# Mutating a nanobody against cellular retinoic acid-binding protein 1-like from Comatulida

Target: MANFSGTWKLKEAQNFEELLEKVGITPELKAKLSSSDAVPTVEIKQDGDNFTIKTITKLKTRENSFKVGETFVDQDIKEIKGIDVTVKSAWEGGKLVLTNAKEATGTKAERELVNGEMHVTFTYQGVVAKRIFTKA

Starting nanobody (both chains are numbered sequentially): QVQLQESGGGLVQAGGSLRLSCVASGRLSDPYLNVWFRQAPGKERKFVAAIYGGKTSYAESVKGRFTISRDNAKNTVHLQMNSLKPEDTAVYYCHSYHWNKVEEYWGKGTQVTVSS

Computed backbone of the complex, before any changes:
């Protein structure tokens, strides 16, 4: 089992603007997210299948707490879309995979360790975006 | 290091026009998201207009009056401001951001004052 515990800093991203465009956020929110104030530090406490994931920016701290296999309302989706989306996580070949708990939408977030970096891959309506984090 | 420098601000009567320019020094990989923000005294900095890959967007308060454009040959972003109102009075800031490199640059701002 991968252990994602630690403090992680965003190093780079791929196709993240395309993801935000597909989600359909307002120009004002897009501009707000396009700044260093919105660049996250991610703190993860993982104890077996129990996770606390804090996303910390200069503007706001968000937190998801969950056990693998149990559903929860994703606070990051709530920030971006303003709606409650119930998700669940599962292990898939060393990746932690979050999906919509109520609908098979093809939307997912995948987290994995690659050479000591945390790679988070988002899939939404045909757009695949990635964020790469290094341990602080 | 990349530096952004705004120009074209000043004092103008209501109904008038100004053209702001933002010149980038140093090398930037295309494409960057380029945004104009403004900040009136005692207020939070607010979005005005953005351009990325030729696509533009505007705050509702300026839509139809302001036009953002980019001259890639001169590494310059412009904000054409028409039909100016006293409420447009602010310091205008040029901002550039690269989503993949996670790089952000700000200009120092240029004052725009619209008299009634």
């Amino acid at each position: 089992m991968a252990n994602f515990s630690g403090t992680w800093k965003l190093k780079e991203a791929q196709n993240f603007e395309e993801l935000l465009e597909k989600v359909g956020i307002t120009p004002e929110l897009k501009a707000k997210l396009s700044s260093s104030d919105a660049v996250p530090t991610v703190e993860i406490k993982q104890d077996g299948d129990n996770f606390t994931i804090k996303t910390i920016t200069k503007l706001k701290t968000r937190e998801n707490s969950f056990k693998v296999g149990e559903t929860f309302v994703d606070q990051d989706i709530k920030e971006i879309k303003g709606i409650d989306v119930t998700v669940k996580s599962a292990w898939e070949g060393g990746k932690l995979v979050l999906t919509n708990a109520k609908e098979a939408t093809g939307t997912k977030a995948e987290r994995e360790l690659v050479n000591g970096e945390m790679h988070v891959t988002f899939t939404y309506q045909g757009v695949v975006a990635k964020r790469i984090f290094t341990k602080a | 290091q990349v530096q952004l420098q705004e120009s074209g601000g000043g004092l103008v009567q209501a109904g008038g026009s100004l053209r702001l320019s933002c010149v980038a020094s140093g090398r930037l990989s295309d494409p960057y998201l380029n945004v104009w923000f403004r900040q009136a005294p005692g207020k939070e900095r607010k979005f005005v207009a953005a351009i990325y890959g030729g696509k533009t967007s505007y705050a509702e308060s300026v839509k139809g009056r302001f036009t953002i454009s980019r001259d890639n040959a001169k590494n310059t972003v412009h904000l054409q401001m028409n039909s100016l109102k006293p409420e447009d009075t602010a310091v205008y800031y040029c901002h550039s951001y690269h989503w993949n490199k996670v790089e952000e640059y700000w200009g120092k701002g240029t004052q725009v004052t619209v008299s009634s």

Every structure and binding effect described here is a computational prediction, not a measurement.

## L33→E and N100→D

Problem: The starting nanobody is the first template, meaning the best design so far. Its L33, in CDR1, grazes target E17 and S34. Its N100, in CDR3, packs against target A13 and hydrogen-bonds to the backbone of A13 and N15. Does binding drop with L33→E and N100→D?

Solution: No, predicted binding climbs sharply, and this candidate becomes the template. E33 forms a salt bridge with target K30, although it also lies near target E17. D100 retains only the backbone bond to A13. The new charge pair is a plausible cause, but the mutations come together.

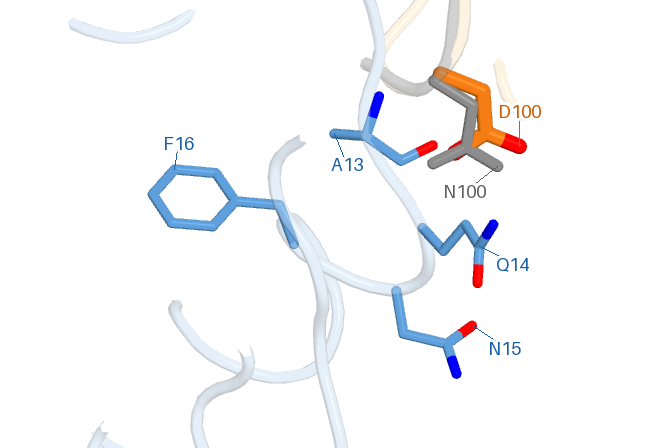
N100→D beside target A13, Q14, N15 and F16, with the old side chain gray, the new one orange and target residues blue. The close-ups each come from a single predicted structure, whose polar contacts are dashed; the text follows the consensus of the predictions, so the two can differ.

## E33→L and Y52→F

Problem: Binder E33 pairs with target K30, and Y52, in CDR2, rests against target E17. How does a candidate with E33→L and Y52→F compare with the template?

Solution: It is predicted to bind much more weakly and is discarded. F52 still rests against E17, but L33 only brushes target S34. Losing the salt bridge probably matters most.

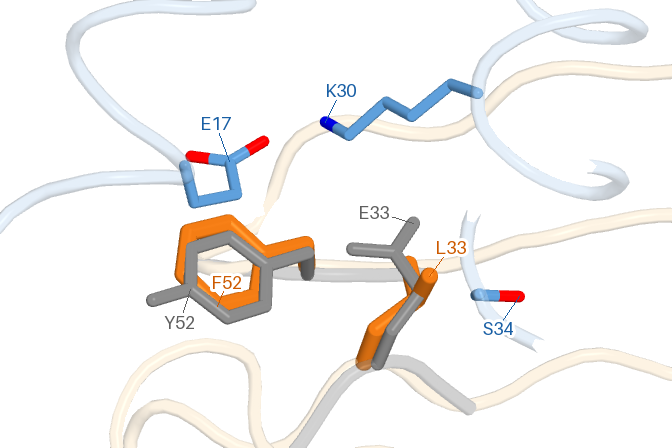
E33→L and Y52→F with target E17, K30 and S34.

## P31→K

Problem: Binder P31, in CDR1, has no lasting contact with the target. What does P31→K do to binding?

Solution: It enhances predicted binding and joins the template. K31 has no lasting contact either, so contacts do not explain the gain. Removing proline may let the loop settle differently.

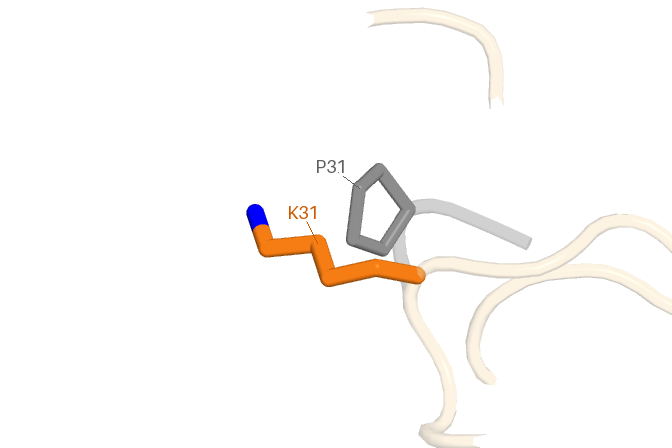
P31→K, with no target residue near enough to draw.

## K31→S and Y52→F

Problem: Binder K31 makes no stable contact, while Y52 lies against target E17. Does binding drop with K31→S and Y52→F?

Solution: No, predicted binding holds about steady, and the template stays. S31 makes no stable contact, and F52 preserves the packing. Neither the lysine nor the tyrosine hydroxyl seems essential here, which points to E33→L as the cause of the earlier loss.

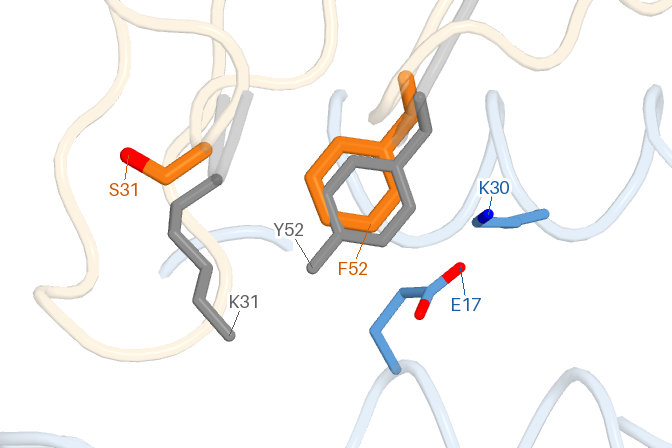
Y52→F and K31→S with target E17 and K30.

## S57→L and D100→Y

Problem: Binder S57, in CDR2, touches target P27, and D100 bonds to the backbone of target A13 and N15. How does a candidate with S57→L and D100→Y compare?

Solution: Its predicted binding is far weaker, so it is dropped. Its placement on the target is too uncertain to assign contacts. Either larger side chain might crowd the interface.

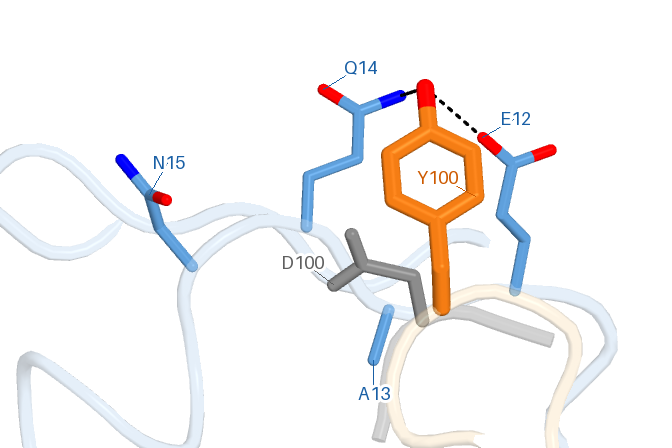
D100→Y with target E12, A13, Q14 and N15.

## Y97→R and K101→Q

Problem: In CDR3, Y97 lies against target S34 and S35, and K101 skims target K11. What do Y97→R and K101→Q do?

Solution: They severely impair predicted binding and are not kept. R97 hydrogen-bonds to the backbone of target L33 and S34 but no longer packs against S35, while binder H95 loses its bond to S34. Q101 has no lasting contact. A flexible, charged chain may cover these serines less well than a flat ring.

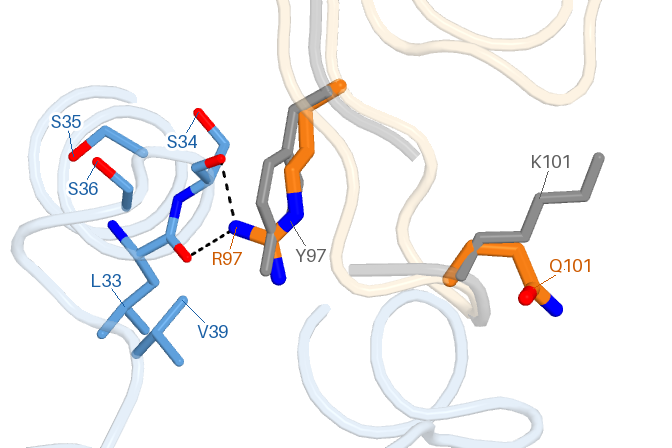
Y97→R and K101→Q with target L33, S34, S35, S36 and V39.

## E33→L, N34→S, Y52→F and D100→N

Problem: Binder E33 pairs with target K30, its CDR1 neighbour N34 has no stable contact, Y52 touches target E17, and D100 bonds to target A13 and N15. Does binding drop with E33→L, N34→S, Y52→F and D100→N?

Solution: Yes, predicted binding drops steeply, and the template stands. N100 adds contacts with target Q14, but L33 cannot pair with K30, and binder W99 also loses touch with that lysine. The missing salt bridge is again the likeliest cause, though it is not isolated.

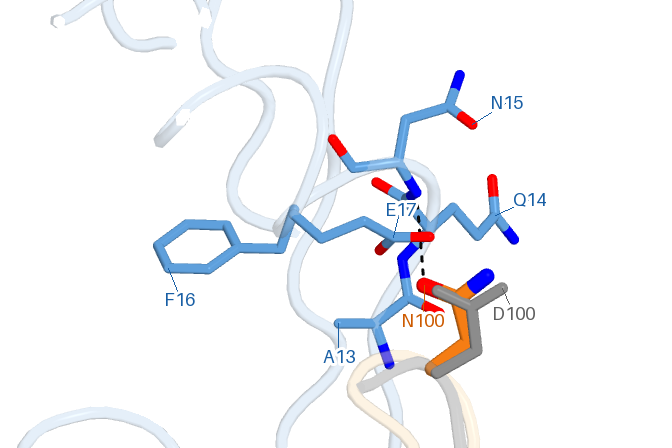
D100→N with target A13, Q14, N15, F16 and E17.

## V35→G and Y52→W

Problem: Binder V35, in CDR1, lightly touches target A31 and S34, and Y52 meets target E17. How does a candidate with V35→G and Y52→W compare?

Solution: It is expected to bind more weakly and is set aside. W52 reaches target E21 as well as E17, G35 makes no stable contact, and binder D100 now lies near the like-charged E17. Glycine may remove support beneath the loops, or the larger ring may fit poorly.

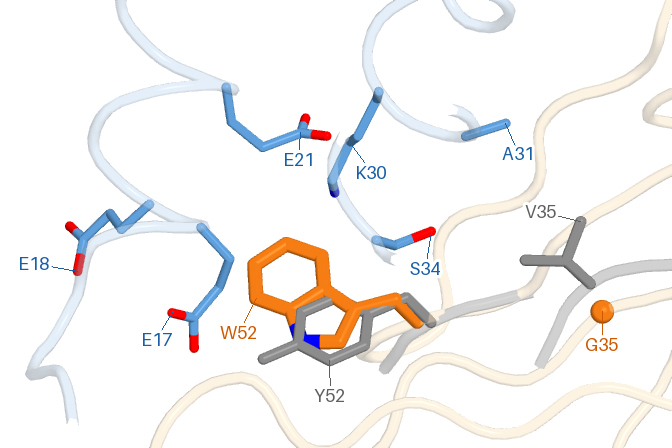
Y52→W and V35→G with target E17, E18, E21, K30, A31 and S34.

## Y52→N and Y97→R

Problem: Binder Y52 covers target E17, and Y97 covers target S34 and S35. What do Y52→N and Y97→R do?

Solution: They greatly impair predicted binding, so neither is kept. N52 hydrogen-bonds to E17, and R97 to the backbone of target L33, S34 and S35. Binder H95 again loses its bond to S34. Both candidates with R97 fare badly, suggesting that extra hydrogen bonds do not replace the ring's packing.

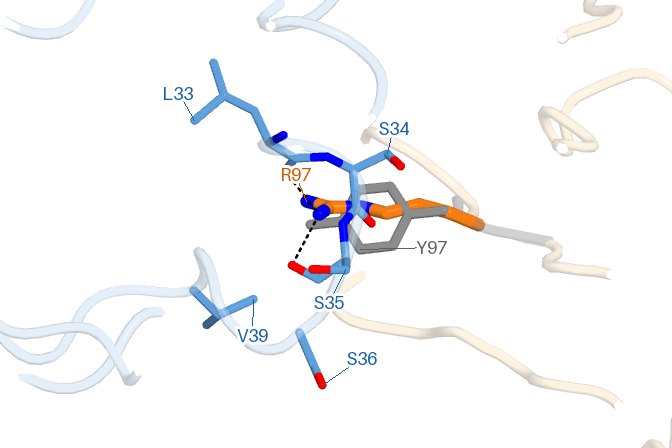
Y97→R with target L33, S34, S35, S36 and V39.

## G53→R, S57→D, D100→N and E104→D

Problem: In CDR2, G53 has no stable contact and S57 touches target P27. In CDR3, D100 bonds to target A13 and N15, while E104 packs against target S35 and S36 and bonds to S36. Does binding drop with G53→R, S57→D, D100→N and E104→D?

Solution: No, predicted binding climbs, and all four enter the template. The shorter D104 hydrogen-bonds to both serines. R53 grazes target E18, D57 still touches P27 but sits near target E21, and N100 keeps only the A13 backbone bond. Target E17 gains a salt bridge from binder K31 and a hydrogen bond from Y52. These polar contacts may outweigh some packing lost by binder W99, but no single mutation can take the credit.

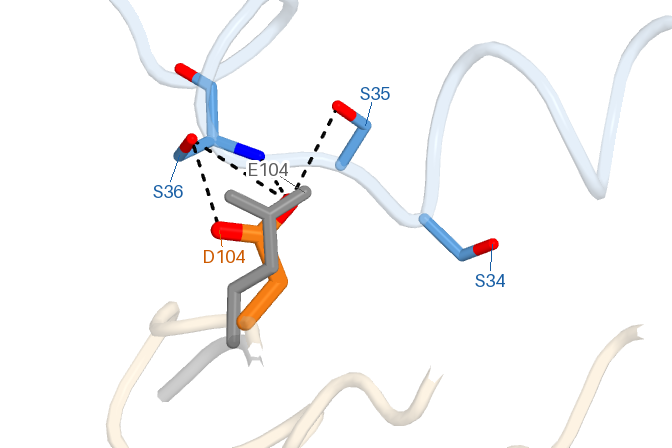
E104→D with target S34, S35 and S36.

## A59→Y and Y97→V

Problem: Binder A59, in CDR2, just reaches target E28, and Y97 spans target S34 and S35. How does a candidate with A59→Y and Y97→V compare?

Solution: Its computed binding is weaker, and the template remains. Y59 packs against E28, but V97 reaches only S34. Binder K31 loses its salt bridge and D104 its bond to S35. Valine may be too small to stand in for the ring.

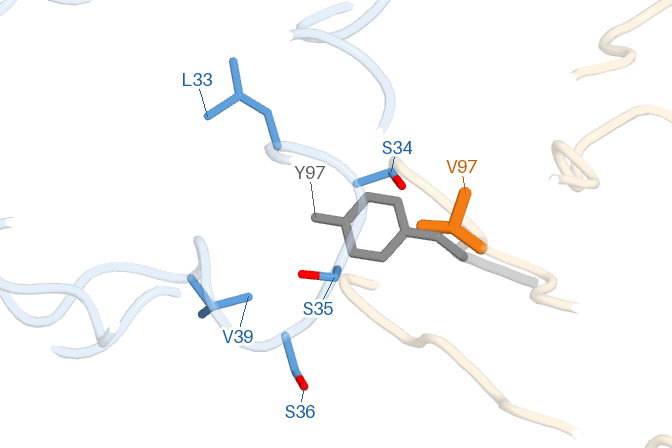
Y97→V with target L33, S34, S35, S36 and V39.

## K31→H and H95→Y

Problem: Binder K31 pairs with target E17, and H95, in CDR3, touches target S35. What do K31→H and H95→Y do?

Solution: They strongly impair predicted binding and are discarded. H31 loses the salt bridge. Y95 adds packing and a backbone bond at target S34, but binder D104 loses contact with S35. Either the lost charge pair or displacement by the larger ring could be responsible.

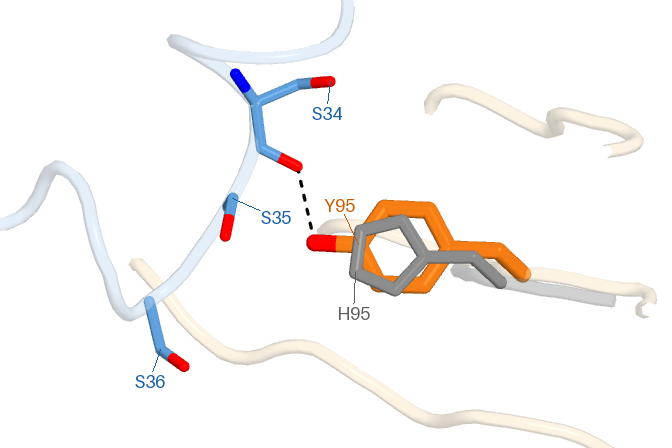
H95→Y with target S34, S35 and S36.

## N100→M

Problem: Binder N100 makes a backbone-to-backbone hydrogen bond with target A13. Does binding drop with N100→M?

Solution: Yes, predicted binding drops, so N100 stays. M100 keeps that bond and adds packing against target E12, so no lost contact explains the result. This polar edge may suit a short polar side chain better than a long hydrophobic one.

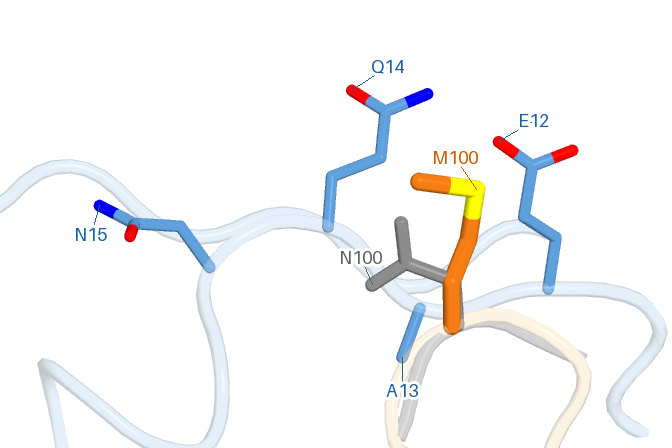
N100→M with target E12, A13, Q14 and N15.

## G54→D

Problem: Binder G54, in CDR2, has no lasting target contact. How does the G54→D candidate compare?

Solution: It is predicted to bind about as well as the template, which is retained. D54 has no lasting contact either and probably faces solvent.

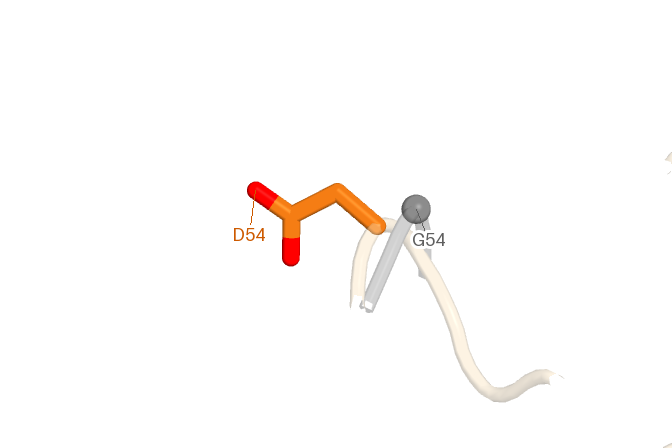
G54→D, with no target residue near enough to draw.

## K55→R

Problem: Binder K55, in CDR2, forms a salt bridge with target E21. What does K55→R do?

Solution: It leaves predicted binding essentially unchanged, so K55 stays. R55 pairs with both target E18 and E21. The extra bridge may add little because water competes for exposed charges.

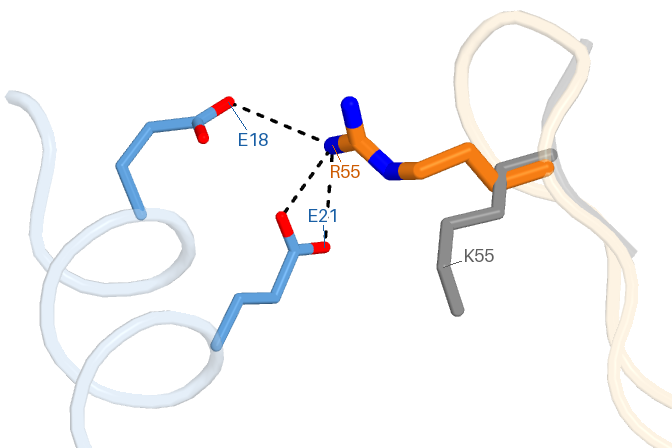
K55→R with target E18 and E21.

## What this target wants from a binder

The best design carries P31→K, L33→E, G53→R, S57→D and E104→D, with position 100 back to asparagine. It is predicted to bind far better than the starting nanobody.

Final sequence: QVQLQESGGGLVQAGGSLRLSCVASGRLSDKYENVWFRQAPGKERKFVAAIYRGKTDYAESVKGRFTISRDNAKNTVHLQMNSLKPEDTAVYYCHSYHWNKVEDYWGKGTQVTVSS

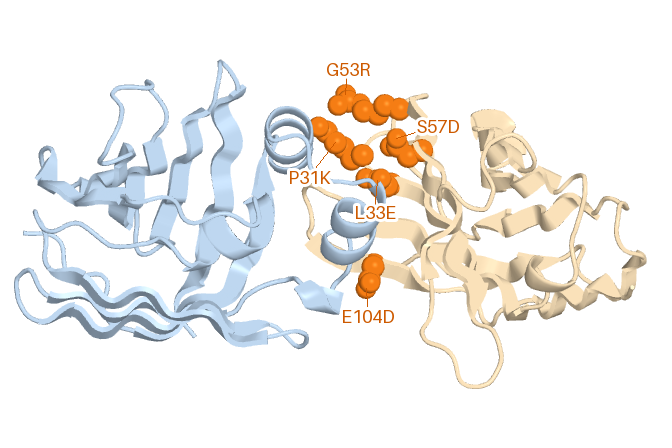
The final complex, with the target pale blue, the binder pale orange and side chains that differ from the start as orange spheres.

The predictions favor complementary charges along the target's helices: binder E33 opposite target K30, K31 opposite target E17, and lysine or arginine at 55 opposite target E21. Binder position 52 suits tyrosine against E17, with phenylalanine tolerated in an earlier template.

At target S34 to S36, they favor binder H95, the ring of Y97 and an acid at 104. Binder position 100 bonds to target A13 through its backbone and suits asparagine or aspartate. Binder W99 packs against target E17, L20, K30 and S34, framework F37 and F47 cover the patch around target A31, and V102 meets target L10 and V39. These hydrophobic residues are never mutated, so their importance is inferred from contacts alone.

The predictions disfavor methionine at binder position 100 and, on evidence from combined mutations, leucine at 33 and arginine or valine at 97. Candidates with larger rings at 52, 95 or 100 also fare worse, and added contacts alone are a poor guide to predicted binding.